Designing a nanobody against a BrnT family toxin

The surface covered by the binder was a patch of helix, neighbouring strands and loops on a BrnT family toxin from Sphingomonadaceae, where aromatic and aliphatic side chains lay beside acidic ones. All structures and binding changes described here were computed, and none was measured in the lab.

Target: MEIEFDPAKDEINRGKRHVPLAFGVEVFSDAEMLIVPTIRIEDEEQRYKAIGLIDGRLWTVIYVMREYRYRFISVRKSNGTEQRLYSGIAR

Starting nanobody: QVQLAESGGGLVQPGGSLRLSCSASGGTGSIARMGWYRQAPGKQRELVASILTLYSGRTNYADSVKGRFTISRDNVEKRVYLEMNNLKPEDTAVYYCNALQGPTNYWGQGTQVTVSS

Backbone model:
């Protein structure tokens, strides 16, 4: 109800990243999570990237807000740039 | 716009217990996480405990309160509680409720907890 996703994208994320899209909510458990808006000029929706620590590893979830719900697009381990953003901003 | 209301603060002796409550009202979206932060005079606000209010209900605690404090949620009422046991003078602070809705963190006005003989 409060979380949604495209089943086709969920299947892709499970295959490629070995976690379901719903796992993205776990990123929000990090009290020092970093949220950055990501702009896609041709995109009608404001996307957000949340970067957070889960069990000693940084994860990134990409989502939009639709009709007051989180819609998860992808969830994966954070890349080098995202890790630097998380560590460097928090210093 | 989320409005947060804290209650349950007060004066208590060392070793005592208090239960804080926070309710969320208003706003138009899912609340993903609620929690408690505290700020003592002359110090920065710090995390005390948080709980996911969606999905797993994963909790996090500051090391200084582990084993003494317990955060819990009421799934129906969008409310969280902080049960504080074995309170110590260093727990003295203003305790703030926090909620993450969408990409935005919201804060309550705070409730004073004083642990003193």
């Amino acid at each position: 109800m409060e979380i949604e996703f495209d089943p086709a994208k969920d299947e892709i994320n499970r295959g490629k990243r070995h976690v379901p899209l719903a796992f993205g909510v776990e990123v929000f458990s990090d009290a020092e999570m970093l949220i950055v808006p990501t702009i896609r000029i041709e995109d009608e929706e404001q996307r957000y990237k949340a970067i957070g620590l889960i069990d000693g590893r940084l994860w990134t979830v990409i989502y939009v807000m639709r009709e007051y719900r989180y819609r998860f697009i992808s969830v994966r381990k954070s890349n080098g740039t995202e890790q630097r953003l998380y560590s460097g901003i928090a210093r | 716009q989320v409005q947060l209301a804290e209650s349950g603060g007060g004066l208590v002796q060392p070793g005592g217990s208090l239960r804080l409550s926070c309710s969320a009202s208003g706003g138009t979206g899912s609340i993903a996480r609620m929690g408690w932060y505290r700020q003592a005079p002359g110090k920065q606000r710090e995390l005390v405990a948080s709980i996911l209010t969606l999905y797993s209900g994963r909790t996090n605690y500051a090391d200084s309160v582990k084993g003494r404090f317990t955060i819990s949620r009421d799934n129906v009422e969008k409310r969280v509680y902080l049960e504080m046991n074995n309170l110590k003078p260093e727990d003295t602070a203003v305790y703030y409720c926090n909620a993450l809705q969408g990409p935005t963190n919201y804060w309550g006005q705070g409730t004073q907890v004083t642990v003193s003989s």

Residues were numbered sequentially along each chain, without an antibody numbering scheme. Each candidate carried one replacement in the binder and was compared with the template, the best design up to that point.

Candidate 1. G102H, in CDR3, seemed to hurt predicted binding. Gly102 had hydrogen-bonded through its backbone to target Tyr70, whereas histidine lay against target Tyr48, Tyr63, Met65 and Tyr70 and hydrogen-bonded to Tyr63. In CDR1, however, Ser30 lost its backbone pairing with target Tyr68 and Ala32 left target Phe28, which may have outweighed the gain.

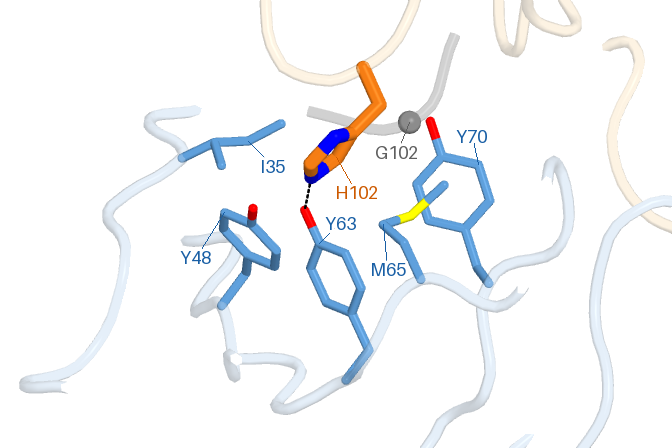
G102H near target Tyr48, Tyr63, Met65 and Tyr70, with the old side chain gray, the new one orange and target residues blue. Dashes in these pictures mark polar contacts in a single prediction; the text goes by what most predictions agree on, which may be fewer bonds.

Candidate 2. G29S, in CDR1, probably left the binder holding the target less tightly in the model. Serine rested against target Tyr68, which glycine had only grazed. Neighbouring Ser30 traded its backbone pairing with Tyr68 for a bond to target Tyr70, and binder Leu52 left target Glu26. The cause of the decline was unclear.

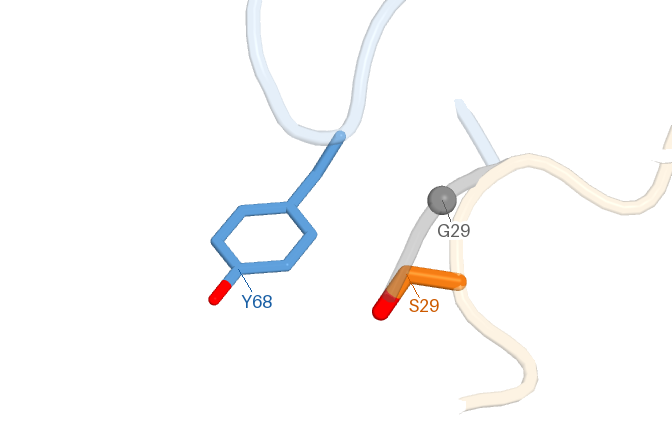
G29S beside target Tyr68.

Candidate 3. G102W, placed in the template, shifted predicted binding very unfavorably. No reliable complex emerged, so new contacts could not be read. The large indole may have been too bulky for the space that glycine had left beside target Tyr70.

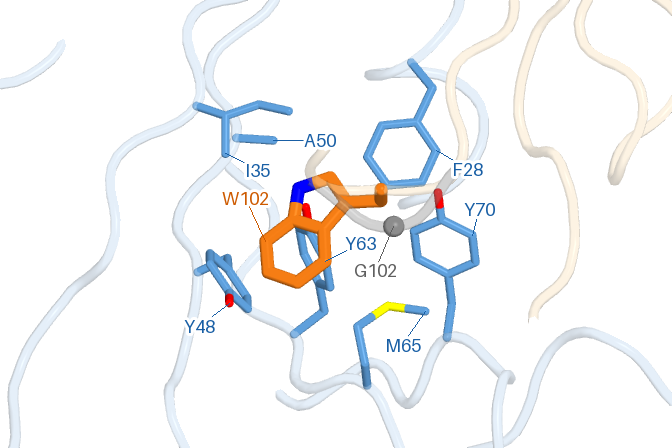
G102W overlaid on the earlier pose, near target Tyr48, Tyr63, Met65 and Tyr70.

Candidate 4. L52N, in CDR2, was predicted to make the binder bind better. Leucine had touched target Glu26, Phe28 and Ser29. Asparagine kept the Ser29 contact and hydrogen-bonded to both Ser29 and the backbone of target Val25, while binder Leu54 reached Phe28. An amide apparently suited these polar groups better than a hydrocarbon did. This candidate became the template.

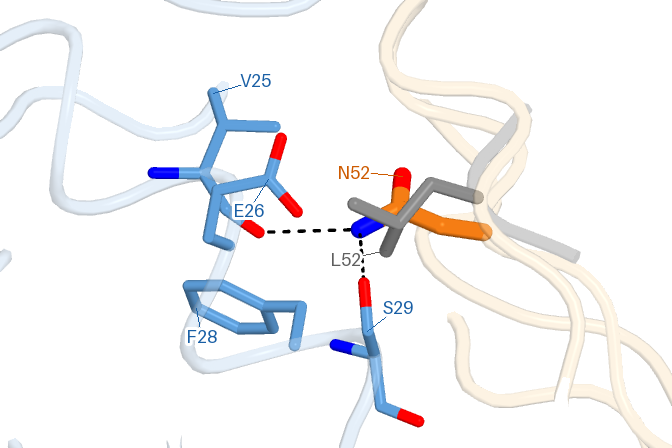
L52N among target Val25, Glu26, Phe28 and Ser29.

Candidate 5. After G29A, the modelled binder held on about as tightly as the template. The added methyl met target Tyr68, but binder Ser30 gave up contacts with target Glu2 and its backbone pairing with Tyr68 while gaining a bond to target Tyr70. These changes may have cancelled, and Gly29 stayed.

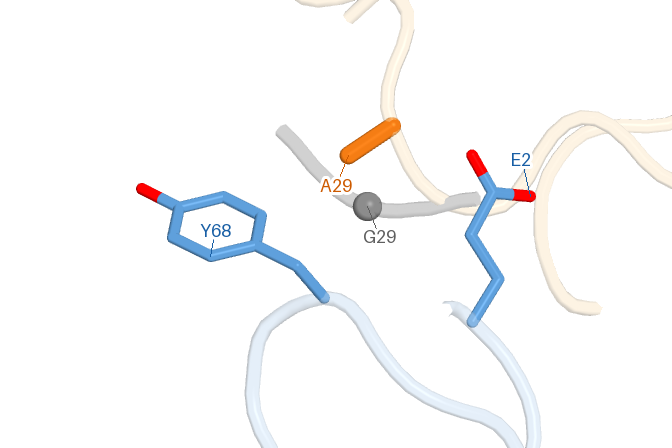
G29A near target Glu2 and Tyr68.

Candidate 6. The A32V variant, altered in CDR1, was predicted to bind far less tightly than the template and could not be placed with confidence. Alanine had fitted against target Phe28 and Tyr70, where a branched side chain probably lacked room.

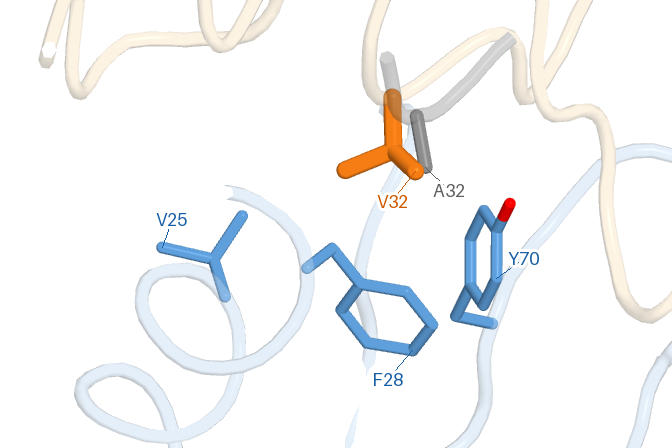
A32V near target Val25, Phe28 and Tyr70.

Candidate 7. G29S, now alongside Asn52, seemed not to matter for predicted binding. Serine only brushed target Glu2 and Tyr68, and binder Ser30 rearranged much as in candidate 5. Neither small side chain at position 29 had offered an advantage over glycine.

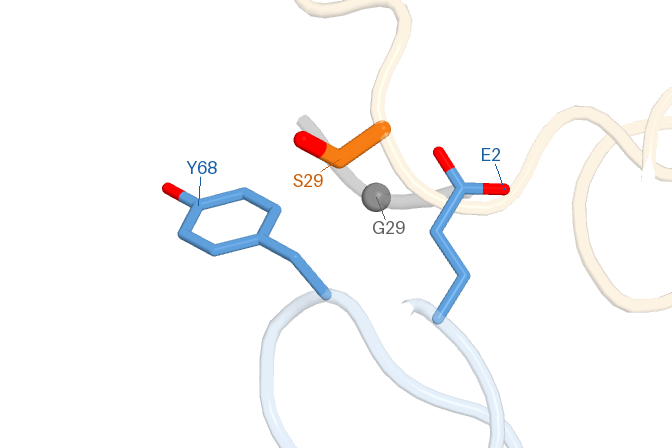
G29S near target Glu2 and Tyr68.

Candidate 8. G102H, also now alongside Asn52, probably left the binder gripping more tightly in the model. Histidine again replaced glycine's backbone bond with a hydrogen bond to target Tyr63 and ring contacts to Tyr48, Tyr63, Met65 and Tyr70. Unlike in candidate 1, binder Ser30 kept its pairing with target Tyr68 and Ala32 stayed against target Phe28, although some other contacts went. The templates differed only by L52N, so Asn52 may have steadied the binder enough for histidine to pay off. This became the template.

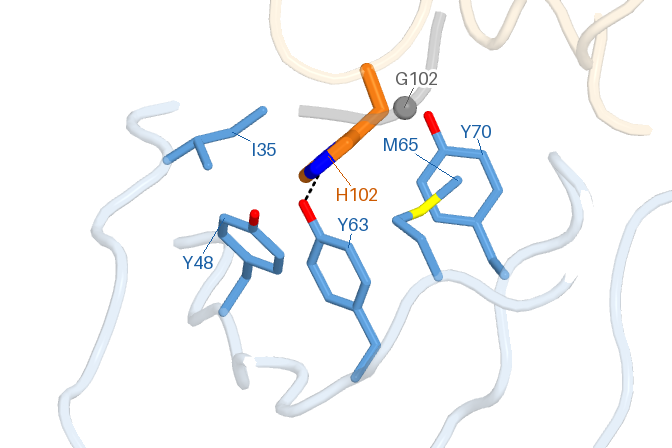
G102H among target Tyr48, Tyr63, Met65 and Tyr70.

Candidate 9. H102N moved predicted binding sharply in the unfavorable direction, leaving no dependable pose. Asparagine could form hydrogen bonds, but it lacked the ring that had lain among the target's tyrosines and Met65. Polarity alone appeared insufficient here.

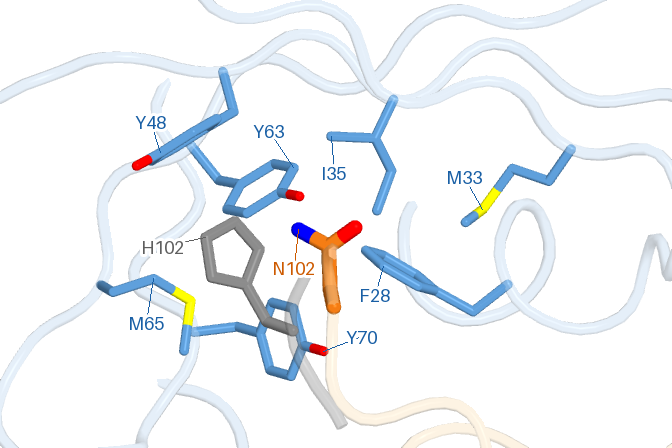
H102N overlaid on the earlier pose, near target Tyr48, Tyr63, Met65 and Tyr70.

Candidate 10. A32G made the binder much worse by prediction. Without the methyl, the residue scarcely reached target Phe28 and Tyr70. Binder Asn52 and Leu100 gained contact with Phe28, but that apparently did not make up for a small cavity or a looser loop.

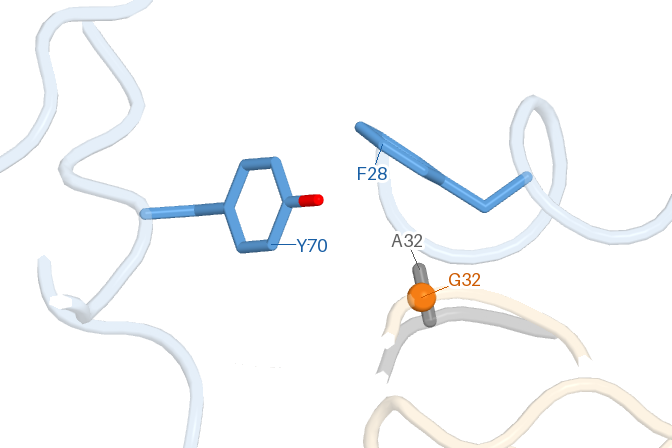
A32G beside target Phe28 and Tyr70.

Candidate 11. After A32T, the binder was expected to hold far more loosely than the template, and its position was unresolved. Threonine branches like valine and would also bring a hydroxyl to target Phe28 and Tyr70. With glycine seemingly too small, this site appeared sized for a methyl.

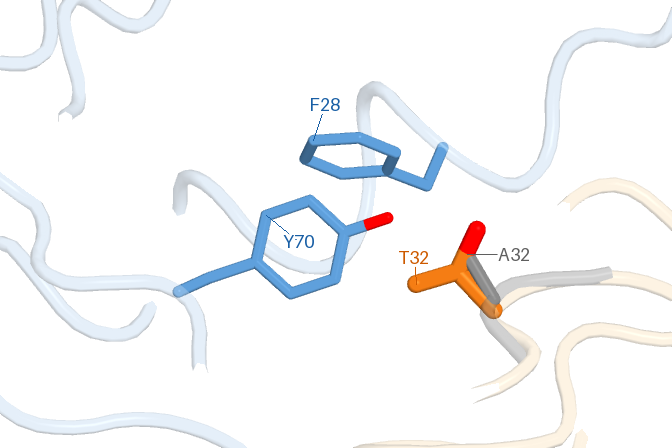
A32T overlaid on the earlier pose, beside target Phe28 and Tyr70.

Candidate 12. The S30G variant, altered in CDR1, bound more tightly than the template in the prediction. Serine had touched target Glu2 and hydrogen-bonded to the backbone of target Tyr68. Glycine instead bonded through its own backbone to target Tyr70, and framework Lys78 of the binder formed a salt bridge with Glu2. Removing the side chain may have let the loop settle and freed Glu2 for the lysine. This became the template.

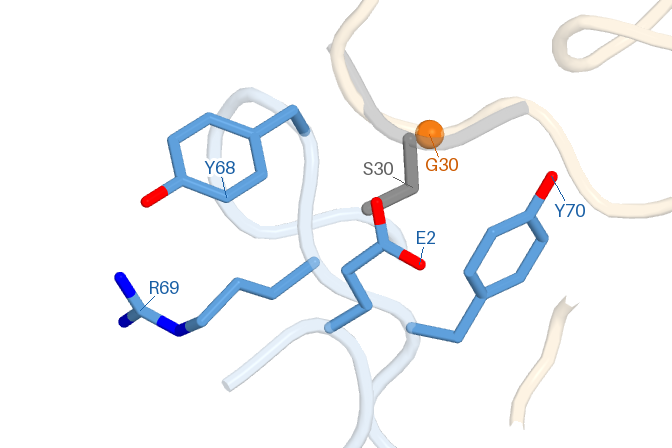
S30G near target Glu2, Tyr68, Arg69 and Tyr70.

Candidate 13. G30P seemed to hurt predicted binding severely, and no credible pose was found. Proline restricts the backbone and has no amide hydrogen, either of which could have disrupted the bond that glycine made to target Tyr70.

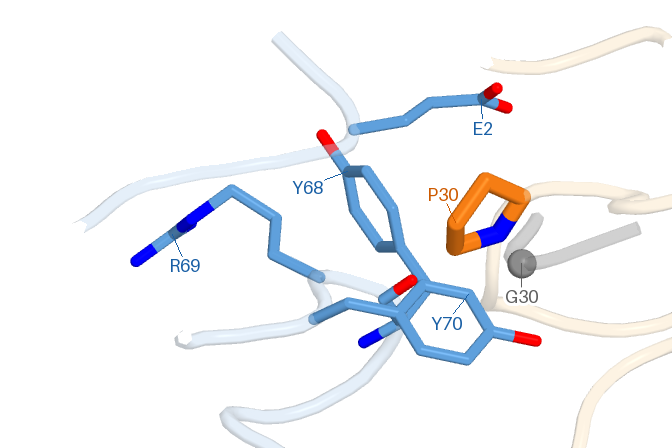
G30P overlaid on the earlier pose, near target Glu2, Tyr68 and Tyr70.

Candidate 14. L54Y, in CDR2, probably left the modelled binder attached far less tightly. Leucine had nestled among target Glu2, Ile3, Val25, Phe28 and Tyr70. With tyrosine the binder shifted, and the ring met target Val36 and Pro37 instead. Binder Ser56 lost its hydrogen bond to target Glu26, and Arg58 its salt bridge to target Asp55. The largely hydrophobic hollow was presumably too tight for the ring.

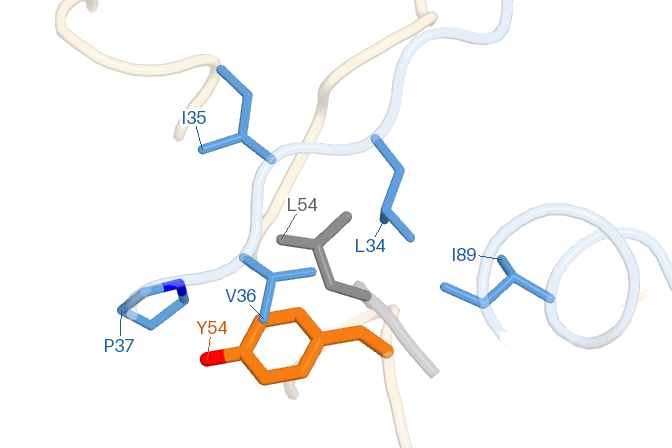
L54Y with the old binder overlaid on the new pose, near target Ile35, Val36 and Pro37.

Candidate 15. G30M, placed in the template, shifted predicted binding strongly for the worse. Methionine leaned on target Glu2, and both the backbone bond to target Tyr70 and the salt bridge from binder Lys78 disappeared, despite gains elsewhere. As with serine, a side chain here seemed to compete with the lysine for Glu2.

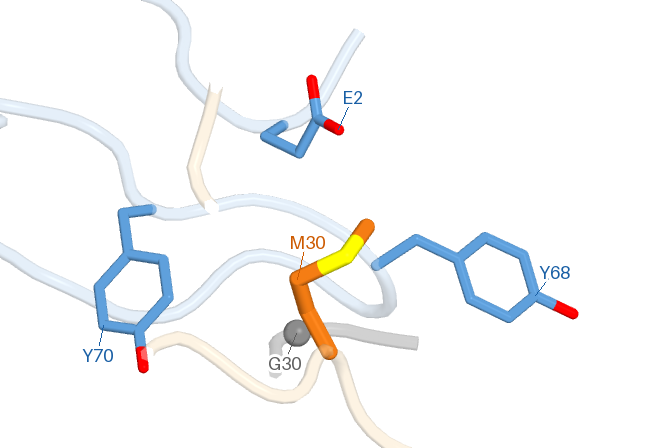
G30M near target Glu2, Tyr68 and Tyr70.

Candidate 16. T53A, in CDR2, made no real difference to computed binding. Both threonine and alanine had only glancing contact with target Glu2, suggesting that this side chain contributed little. Thr53 was retained.

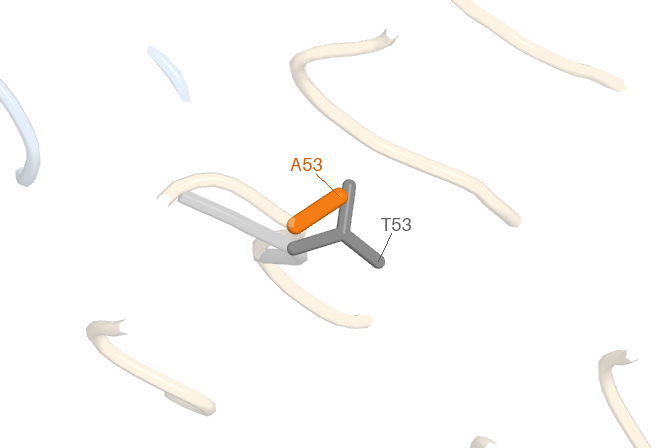
T53A, with no target residue close enough to be drawn.

Candidate 17. After S50E, in CDR2, the binder was predicted to hold far more loosely than the template, with no trustworthy pose. Serine had just skimmed target Ser29. The longer, negative glutamate may have crowded the interface or been repelled by nearby target Asp30.

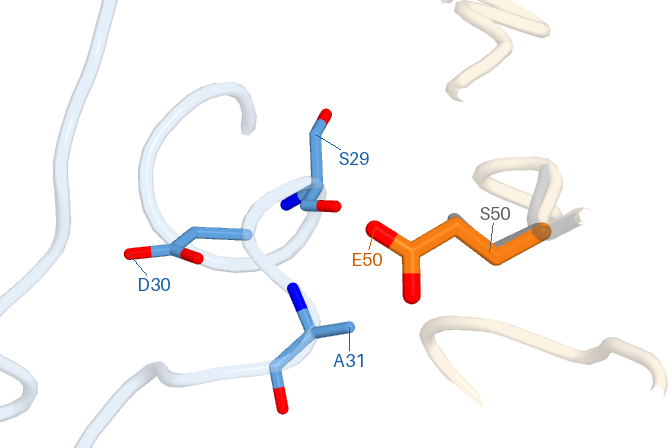
S50E overlaid on the earlier pose, near target Ser29, Asp30 and Ala31.

The best design was candidate 12, carrying S30G/L52N/G102H. Its interface was modelled with confidence, and it was predicted to bind far better than the starting nanobody.

Final sequence: QVQLAESGGGLVQPGGSLRLSCSASGGTGGIARMGWYRQAPGKQRELVASINTLYSGRTNYADSVKGRFTISRDNVEKRVYLEMNNLKPEDTAVYYCNALQHPTNYWGQGTQVTVSS

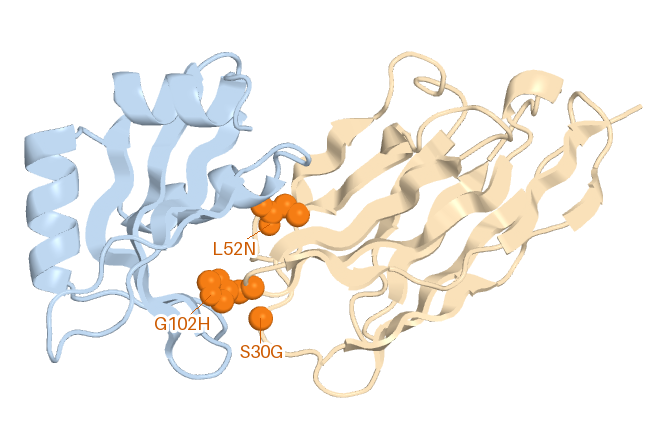
The final complex, with the target pale blue, the binder pale orange and side chains that differ from the start as orange spheres.

The predictions favored a close fit around target Phe28 and Tyr70, with alanine at binder position 32 and leucine at 54. They favored asparagine at 52, bonding to target Ser29 and the Val25 backbone, and, once that was present, histidine at 102 among target Tyr48, Tyr63, Met65 and Tyr70. Glycine suited position 30, where the backbone reached Tyr70 and left target Glu2 available to binder Lys78. Binder Arg33, Ser56, Arg58 and Asn60 supplied further polar contacts, including salt bridges from Arg58 to target Glu26 and Asp55, although these positions were never varied. The replacements at 29 and 53 brought no gain. The predictions argued against glycine or branching at 32, tyrosine at 54, proline or methionine at 30, tryptophan or asparagine at 102, and glutamate at 50.